Substitutions in a nanobody against an RHS repeat protein

The target is an RHS repeat protein from Methylobacterium radiotolerans.

Target sequence, possibly a single domain: MLDPLGRSWVYGTDERGNLVSVTDPLCHRTDITLDAAGRPVALMRHDGLIERRAYDAHGRLSGIRDFRGGLTRFARDAFGRVVAVEDPLGGVTRFAYEAGTAGWRAGTTRRGR

Starting nanobody, numbered sequentially along the chain: QVQLQESGGGLVQAGGSLRLSCAASGQTSSILAMGWFRQAPGKEREFVALISWRNGFTYYADSVQGRFTISRDNAETTVYLQMNSLKPEDTAVYYCAAIKSPSSSDTRFPDYWGQGTQVTVSS

Here is the predicted structure of the unmutated complex.
């Protein structure tokens, strides 16, 4: 795919079709490391910045260390639904689920700085 | 726990070459990447080079591209930094760094660092 200036994005896949690299139009490559289940555990940028991801025993995202080193954590209920997200600044967003619904309601609680 | 030990630093004239080594020990089986950072006096630590453990891809800071080469040994317990065409601005303490696969229950994502080796490039 080319943009109007003739630049393109290049995507790399492994033998199973999983995305393992992305190269932007400036030729900057990001590599994606997968675990044995094919889940991304690290994204390694051309400039040495690394995002890391952790998954719980059920394969659901439990934490991220982003390219700036910020930590995001996810808490889940027994059904795997996200009930809290702690952002890199320590703010906590909580989600409540009513009995008999598949929907969610968002509320935000921020911790002190 | 991963322990990293750098070696190979020293004094060299501009235009010369040095090869740094970093030996990893301890719990090394889950290393995802190893690399090199440097810190010159009065400056922030900056990225130099990185090698991905699973696929062997290498990454370089623009300032060293084409002059430095990162590699690993056949046993994959040691990484090297071949530094060619050295310049006085390459003078710094060079630190080896490593990251490991995160555990499912630990979302701190620690980094591991060596103690550093001095590289001094005289004009």
């Amino acid at each position: 795919m080319l943009d109007p200036l003739g630049r393109s994005w290049v995507y790399g896949t492994d033998e199973r079709g999983n995305l393992v690299s992305v190269t932007d139009p400036l030729c900057h490559r990001t590599d994606i490391t997968l675990d044995a289940a094919g889940r991304p555990v690290a994204l390694m940028r051309h400039d040495g910045l690394i995002e890391r991801r952790a998954y719980d025993a059920h394969g659901r995202l439990s934490g991220i260390r982003d390219f700036r080193g910020g930590l995001t954590r996810f808490a889940r209920d027994a059904f795997g639904r996200v009930v809290a997200v702690e952002d890199p600044l320590g703010g906590v967003t909580r989600f409540a689920y009513e009995a008999g619904t598949a929907g969610w309601r968002a509320g935000t609680t921020r911790r002190g700085r | 726990q991963v322990q990293l030990q750098e070696s190979g630093g020293g004094l060299v004239q501009a235009g010369g070459s040095l090869r740094l080594s970093c030996a990893a020990s301890g719990q090394t089986s889950s290393i995802l990447a190893m690399g090199w950072f440097r810190q010159a006096p009065g400056k922030e630590r900056e990225f130099v080079a990185l090698i991905s453990w699973r696929n062997g891809f290498t990454y370089y800071a623009d300032s060293v591209q084409g002059r430095f080469t990162i590699s690993r040994d056949n046993a994959e317990t040691t990484v090297y930094l071949q530094m060619n065409s050295l310049k006085p601005e390459d003078t710094a303490v060079y630190y080896c760094a490593a990251i490991k696969s995160p555990s499912s229950s630990d979302t701190r994502f620690p980094d591991y660092w060596g103690q550093g080796t001095q590289v001094t490039v005289s004009s």

Every structure and binding effect described here comes from computational prediction, not laboratory measurement.

1. Can you tell me whether S52N loses or gains affinity relative to the starting nanobody? It gains predicted affinity. In CDR2, Ser52 only grazes the target's Thr33 and Met44, whereas the longer asparagine rests against Met44. The binder's Tyr59 gives up its own contact with that methionine, but Asn55 gains a hydrogen bond to target Asp31. A better local fit is the likely reason, and this design becomes the parent.

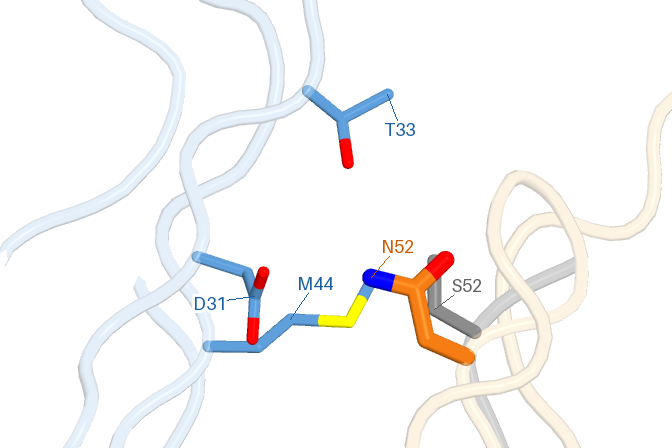
S52N, with the old side chain gray, the new one orange, and target Asp31, Thr33 and Met44 blue. Only one of the repeated predictions is pictured each time, with dashes for its possible hydrogen bonds; some don't hold up in repeat predictions, and the text doesn't count them.

2. Would D106L with D111Y disrupt binding? Yes, severely, according to the prediction. In the parent's CDR3, Asp106 brushes target Ala54, while Asp111 forms salt bridges with target Arg52 and Arg65. The variant cannot be placed reliably. Losing the charge that pairs with two arginines is a plausible cause, though the substitutions are not separated.

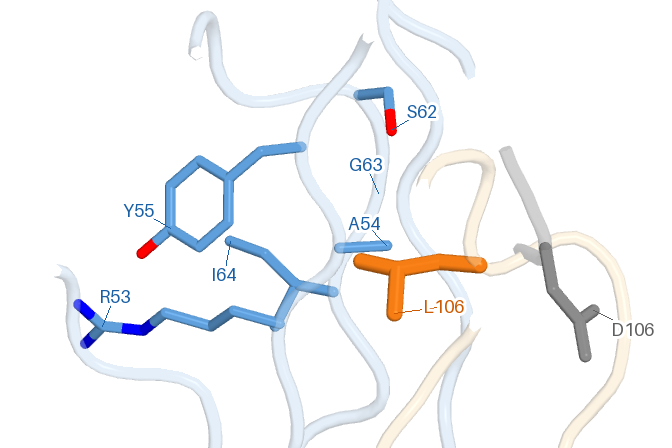
D106L near target Ala54, Gly63 and Ile64.

3. P102F with D106L: keep or toss? Toss; predicted binding is far worse. In CDR3, Pro102 lies against target Arg53 and Ala54, but phenylalanine there hardly reaches target Arg52. The binder shifts, and Leu106 settles against target Arg52, Ala54 and Gly63 through Arg65. Both designs containing Leu106 fare badly, although neither tests it alone.

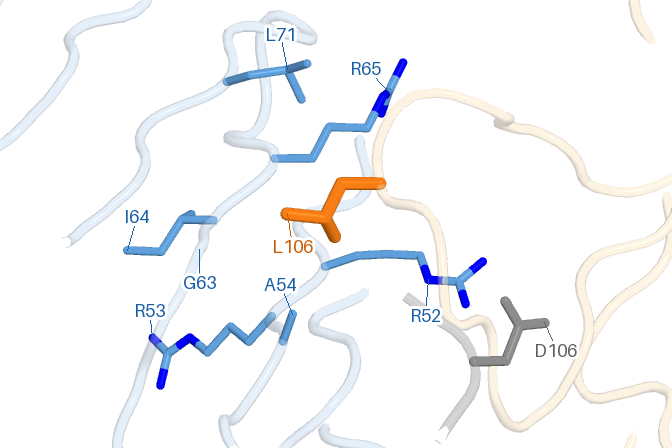
D106L with target Arg52, Ala54 and Arg65.

4. Should we expect R54I with Y59W to keep, gain or lose binding? It is expected to gain. In CDR2, Arg54 contacts target Thr33 and hydrogen-bonds to the Leu34 backbone, while isoleucine merely skims Thr33. Trp59 retains tyrosine's packing against target Asp31 and His46, adds Met44, and trades a hydrogen bond to Asp31 for one to the Arg29 backbone. Elsewhere in the binder, Asn52 now bonds to target Asp31 and Leu32 meets target Thr33, though Thr107 loses some contacts. The broader ring may cover this patch better, but either substitution could be responsible. Both join S52N in the new parent.

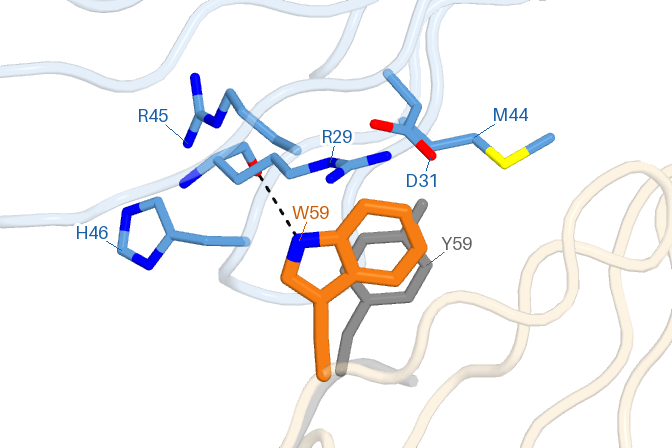
Y59W with target Arg29, Asp31, Met44 and His46.

5. Does R108K with D111S lose or gain affinity against this parent? It loses a great deal of predicted affinity, and no dependable pose emerges. The parent's Arg108 has only glancing contacts, and lysine preserves its charge. Serine, however, cannot replace the salt bridges from Asp111 to target Arg52 and Arg65. As in design 2, suspicion falls on the missing carboxylate.

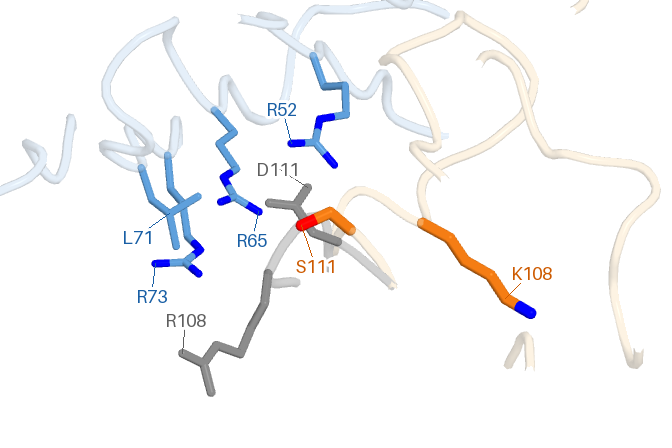
D111S and R108K with target Arg52, Arg65, Leu71 and Arg73.

6. Would L50Y disrupt binding to the target? Yes, modelled binding drops sharply. Leu50 in CDR2 makes a hydrophobic contact with the target's Ile50. Tyrosine instead lies against target Met44 and Gly48 and hydrogen-bonds to the Met44 and Arg45 backbone, while binder Trp59 loses its bond to target Arg29. The new bonds apparently do not repay what is disturbed.

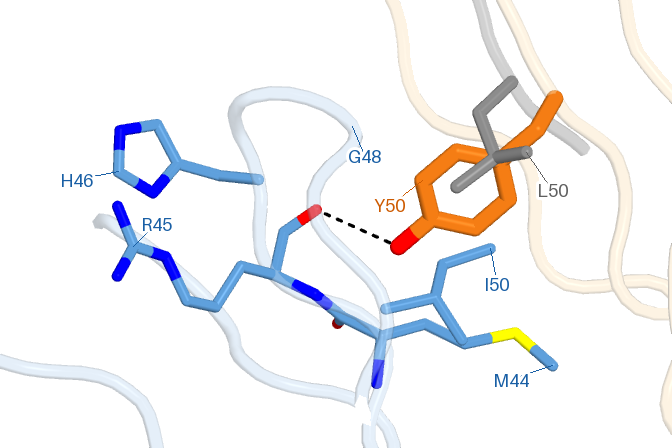
L50Y with target Met44, Arg45, Gly48 and Ile50.

7. S103Y: keep or toss, as far as binding goes? Toss; computed binding worsens. This CDR3 serine scarcely meets target Ala54, and tyrosine only brushes Arg53 and Ala54. The ring thus adds little, while binder Thr107 loses its backbone hydrogen bond to target Arg73, which may account for the decline.

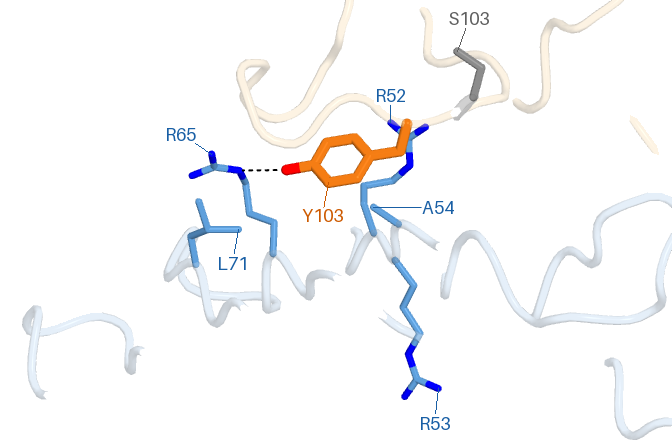
S103Y near target Arg53 and Ala54.

8. Is L50W expected to keep, gain or lose binding? It is expected to lose heavily. Tryptophan contacts target Ile50 as leucine does, yet binder Trp59 again loses its bond to the target's Arg29 backbone. Since tyrosine has the same side effect, a bulky ring at binder position 50 may crowd its neighbors.

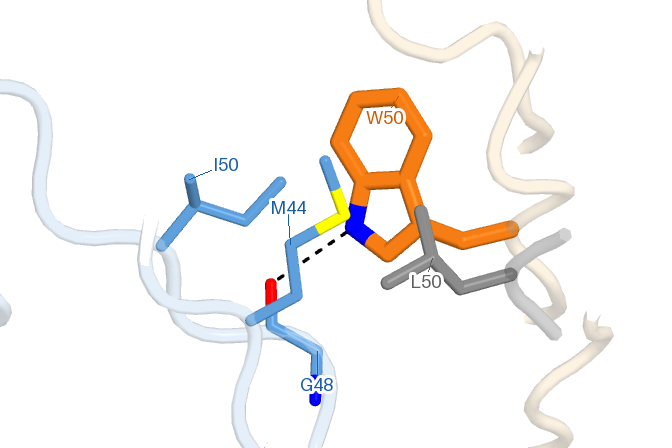
L50W with target Met44, Gly48 and Ile50.

9. Could you say whether L32F with F57V loses or gains affinity? The prediction is a large loss. In the parent, Leu32 of CDR1 sits against target Thr33, and Phe57 of CDR2 against target Arg29. The variant has no trustworthy pose, so its contacts cannot tell us whether added bulk at one site or a missing ring at the other matters more.

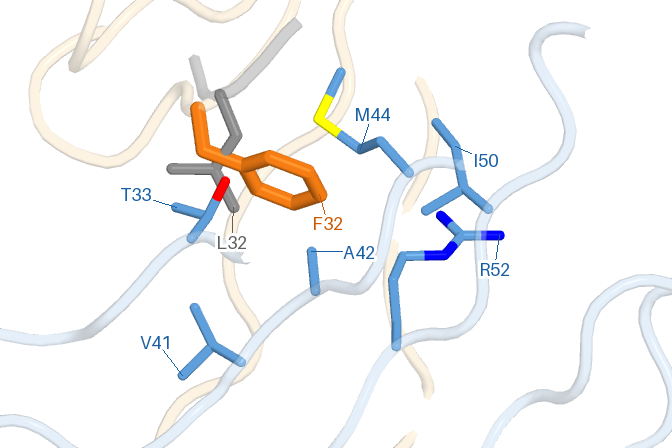
L32F near target Thr33, Ala42 and Met44.

10. Would A33K interfere with binding? Yes, predicted binding suffers greatly. The small Ala33 of CDR1 fits against target Met44. Lysine instead forms a salt bridge with target Asp31 and hydrogen bonds with Thr33 and the Ile32 backbone. But the binder moves, taking its framework Phe47 off target Asp47 and Gly48, and its Leu50 off target Ile50. Accommodating a long, charged side chain seems to cost too much established packing.

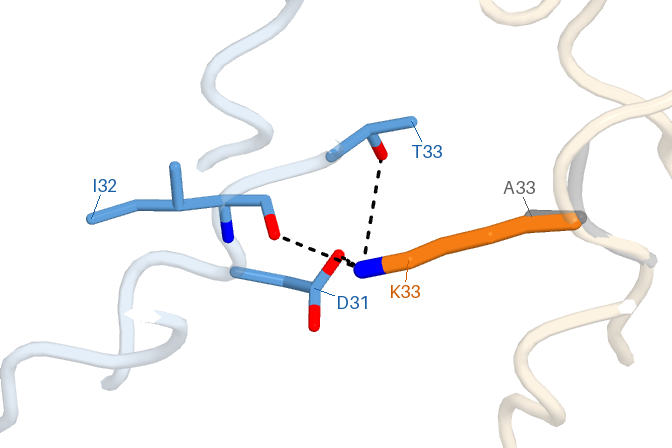
A33K with target Asp31, Ile32 and Thr33.

11. Do we keep or toss F57T? Toss; modelled binding is much weaker. Threonine still touches target Arg29 and even adds packing and a hydrogen bond with Asp31, so the contacts alone do not explain the result. Perhaps a flat aromatic face suits the arginine better than a small polar group does.

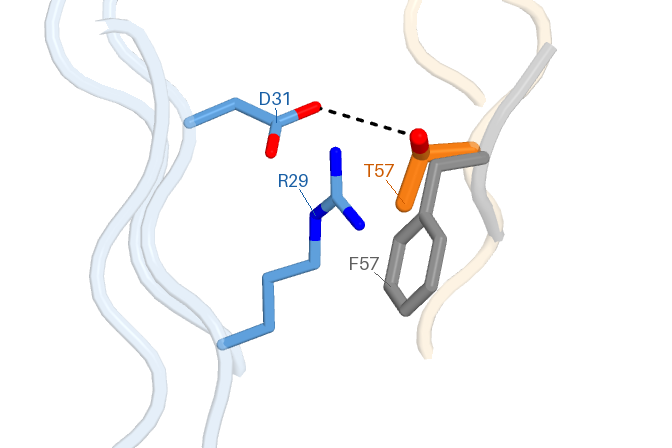
F57T with target Arg29 and Asp31.

12. What would you expect of S103A with F109W: binding kept, gained or lost? A large loss is predicted. Phe109 in CDR3 nestles among target Arg52 through Ala54, Gly63 through Arg65, and Leu71, with backbone hydrogen bonds to Arg52 and Arg65. In the variant's shifted pose, tryptophan retains the Arg52 bond but lies against target Leu49, while Ala103 meets target Arg52. The larger ring may not fit the original site, though it is not tested alone.

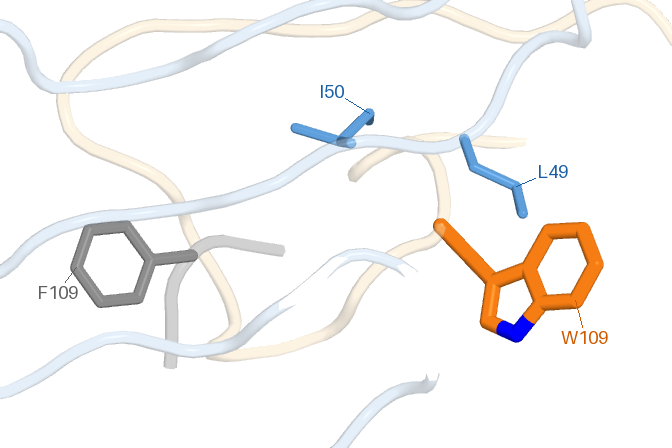
F109W with target Leu49 and Ile50.

13. Does affinity rise or fall with L50Y and P102S together? Predicted affinity falls steeply, and the binder finds no convincing position. The parent's Leu50 and Pro102 rest on target Ile50 and Arg52, respectively. L50Y is already unfavorable alone, and exchanging a rigid CDR3 proline for flexible serine does not rescue it.

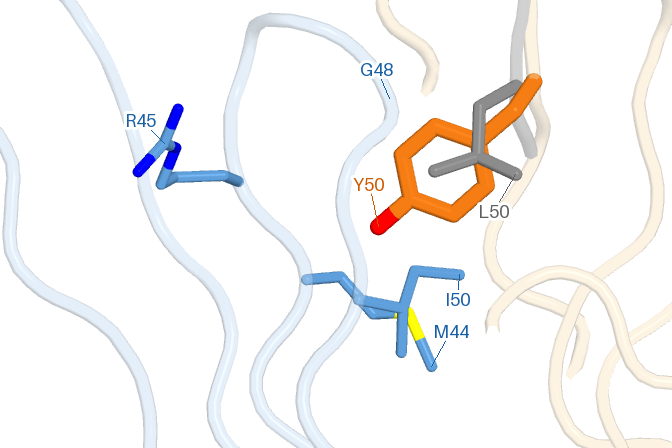
L50Y near target Met44, Gly48 and Ile50.

14. Would L32E with F109L disrupt binding? Yes, the computed loss is large. Binder Leu32 normally meets target Thr33, and Phe109 fills the site around target Arg52 and Arg65, but neither replacement holds a lasting contact. The pose changes, and binder Asp111 loses its salt bridge to Arg65. Introducing a charge, removing the ring, or both could be to blame.

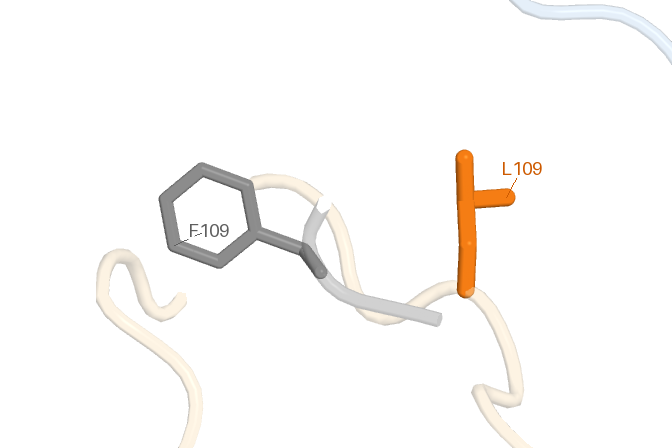
F109L, with the old binder laid onto the new pose.

15. F57W: keep it or toss it? Toss; predicted binding is far poorer. Either ring lies against target Arg29. Binder Leu32 loses its contact with target Thr33, while Asn52 and Thr107 gain hydrogen bonds to target Thr33 and Arg73, respectively. These mixed changes offer no clear explanation, but aromatic character alone is evidently not enough here.

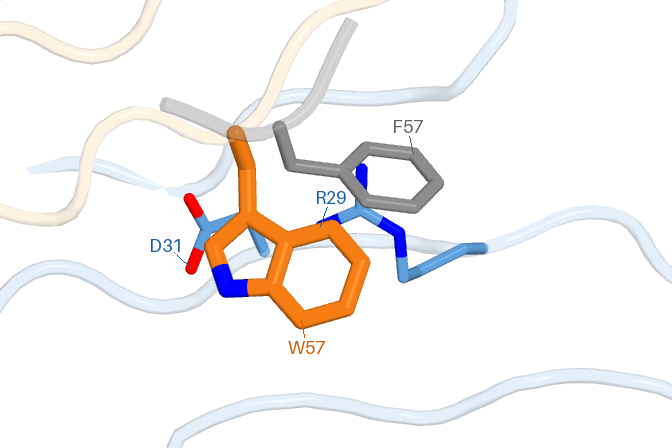
F57W with target Arg29 and Asp31.

16. Is P110V likely to keep, gain or lose binding? It is predicted to bind about as well as the parent. Pro110 in CDR3 makes a backbone hydrogen bond to target Arg52, whereas valine only grazes Arg52 and Arg65. That bond and the proline ring appear dispensable, but with no gain, the parent stays.

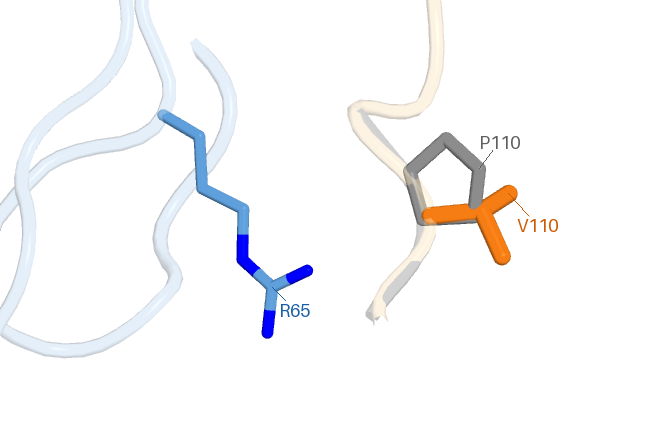
P110V beside target Arg65.

17. Can anyone tell me whether N52S with F109Y loses or gains affinity? It loses substantially in the prediction, with no reliable pose. Serine removes the binder amide that bonds to target Asp31 and shortens the side chain resting on Met44. Tyrosine brings a hydroxyl to the closely packed Phe109 site. Design 1 suggests that the reversal is costly, so tyrosine's share remains uncertain.

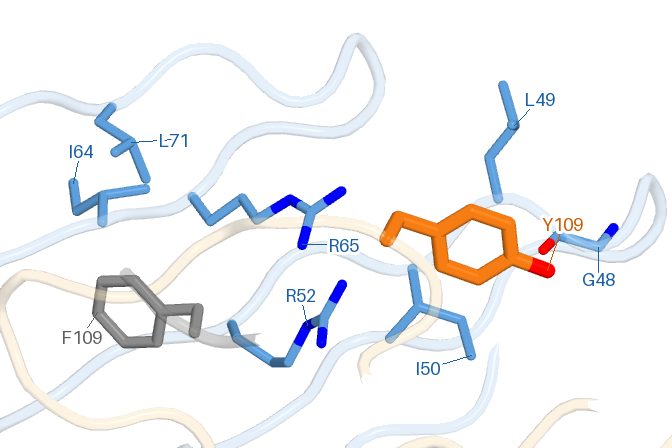
F109Y with target Arg52, Ile64, Arg65 and Leu71.

18. Would N55E with W59Y upset binding? Yes, modelled binding is much worse. Asn55 in CDR2 hydrogen-bonds to target Asp31; glutamate, possibly repelled by that like charge, only skims target Ile32 and Thr33. Tyr59 bonds to target Asp31 and still meets Met44, but lacks tryptophan's Arg29 backbone bond and its packing against Asp31 and His46. Either substitution may contribute.

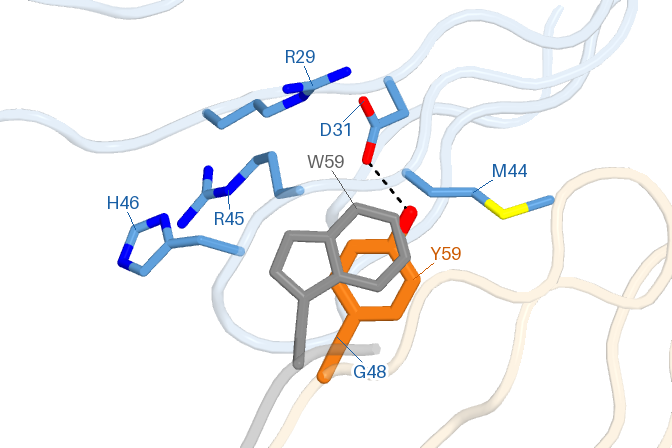
W59Y with target Arg29, Asp31, Met44 and His46.

The best overall is design 4, carrying S52N, R54I and Y59W. It is predicted to bind far better than the starting nanobody, through a confidently modelled interface.

Its sequence: QVQLQESGGGLVQAGGSLRLSCAASGQTSSILAMGWFRQAPGKEREFVALINWINGFTWYADSVQGRFTISRDNAETTVYLQMNSLKPEDTAVYYCAAIKSPSSSDTRFPDYWGQGTQVTVSS

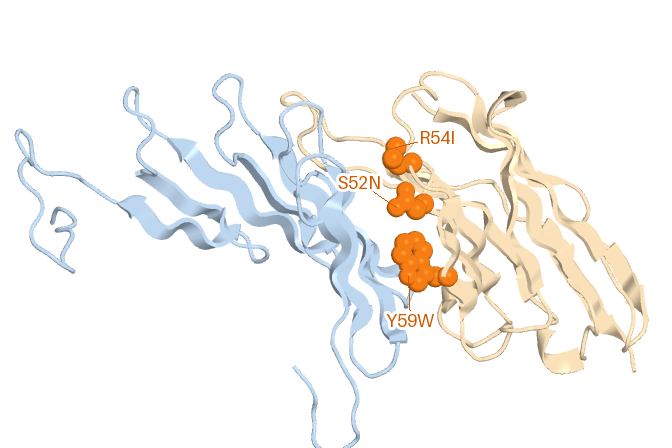
The final complex, with the target pale blue, the binder pale orange and side chains that differ from the start as orange spheres.

So what does this target want from a binder? In CDR3, the predictions favor phenylalanine at 109 and a negative charge at 111, both engaging target Arg52 and Arg65, although that evidence comes from paired substitutions. In CDR2, they favor neutral hydrogen-bonding asparagines at 52 and 55 facing target Asp31, phenylalanine at 57 against target Arg29, and tryptophan at 59, introduced alongside Ile54, across target Asp31, Met44 and His46.

Between these patches, they favor modest hydrophobic side chains: Ala33 against target Met44 and Leu50 against target Ile50, with framework Phe47 left on target Asp47 and Gly48. They argue against giving the binder large rings at 50, lysine at 33 or tyrosine at 103, and against trading existing packing for extra polar bonds.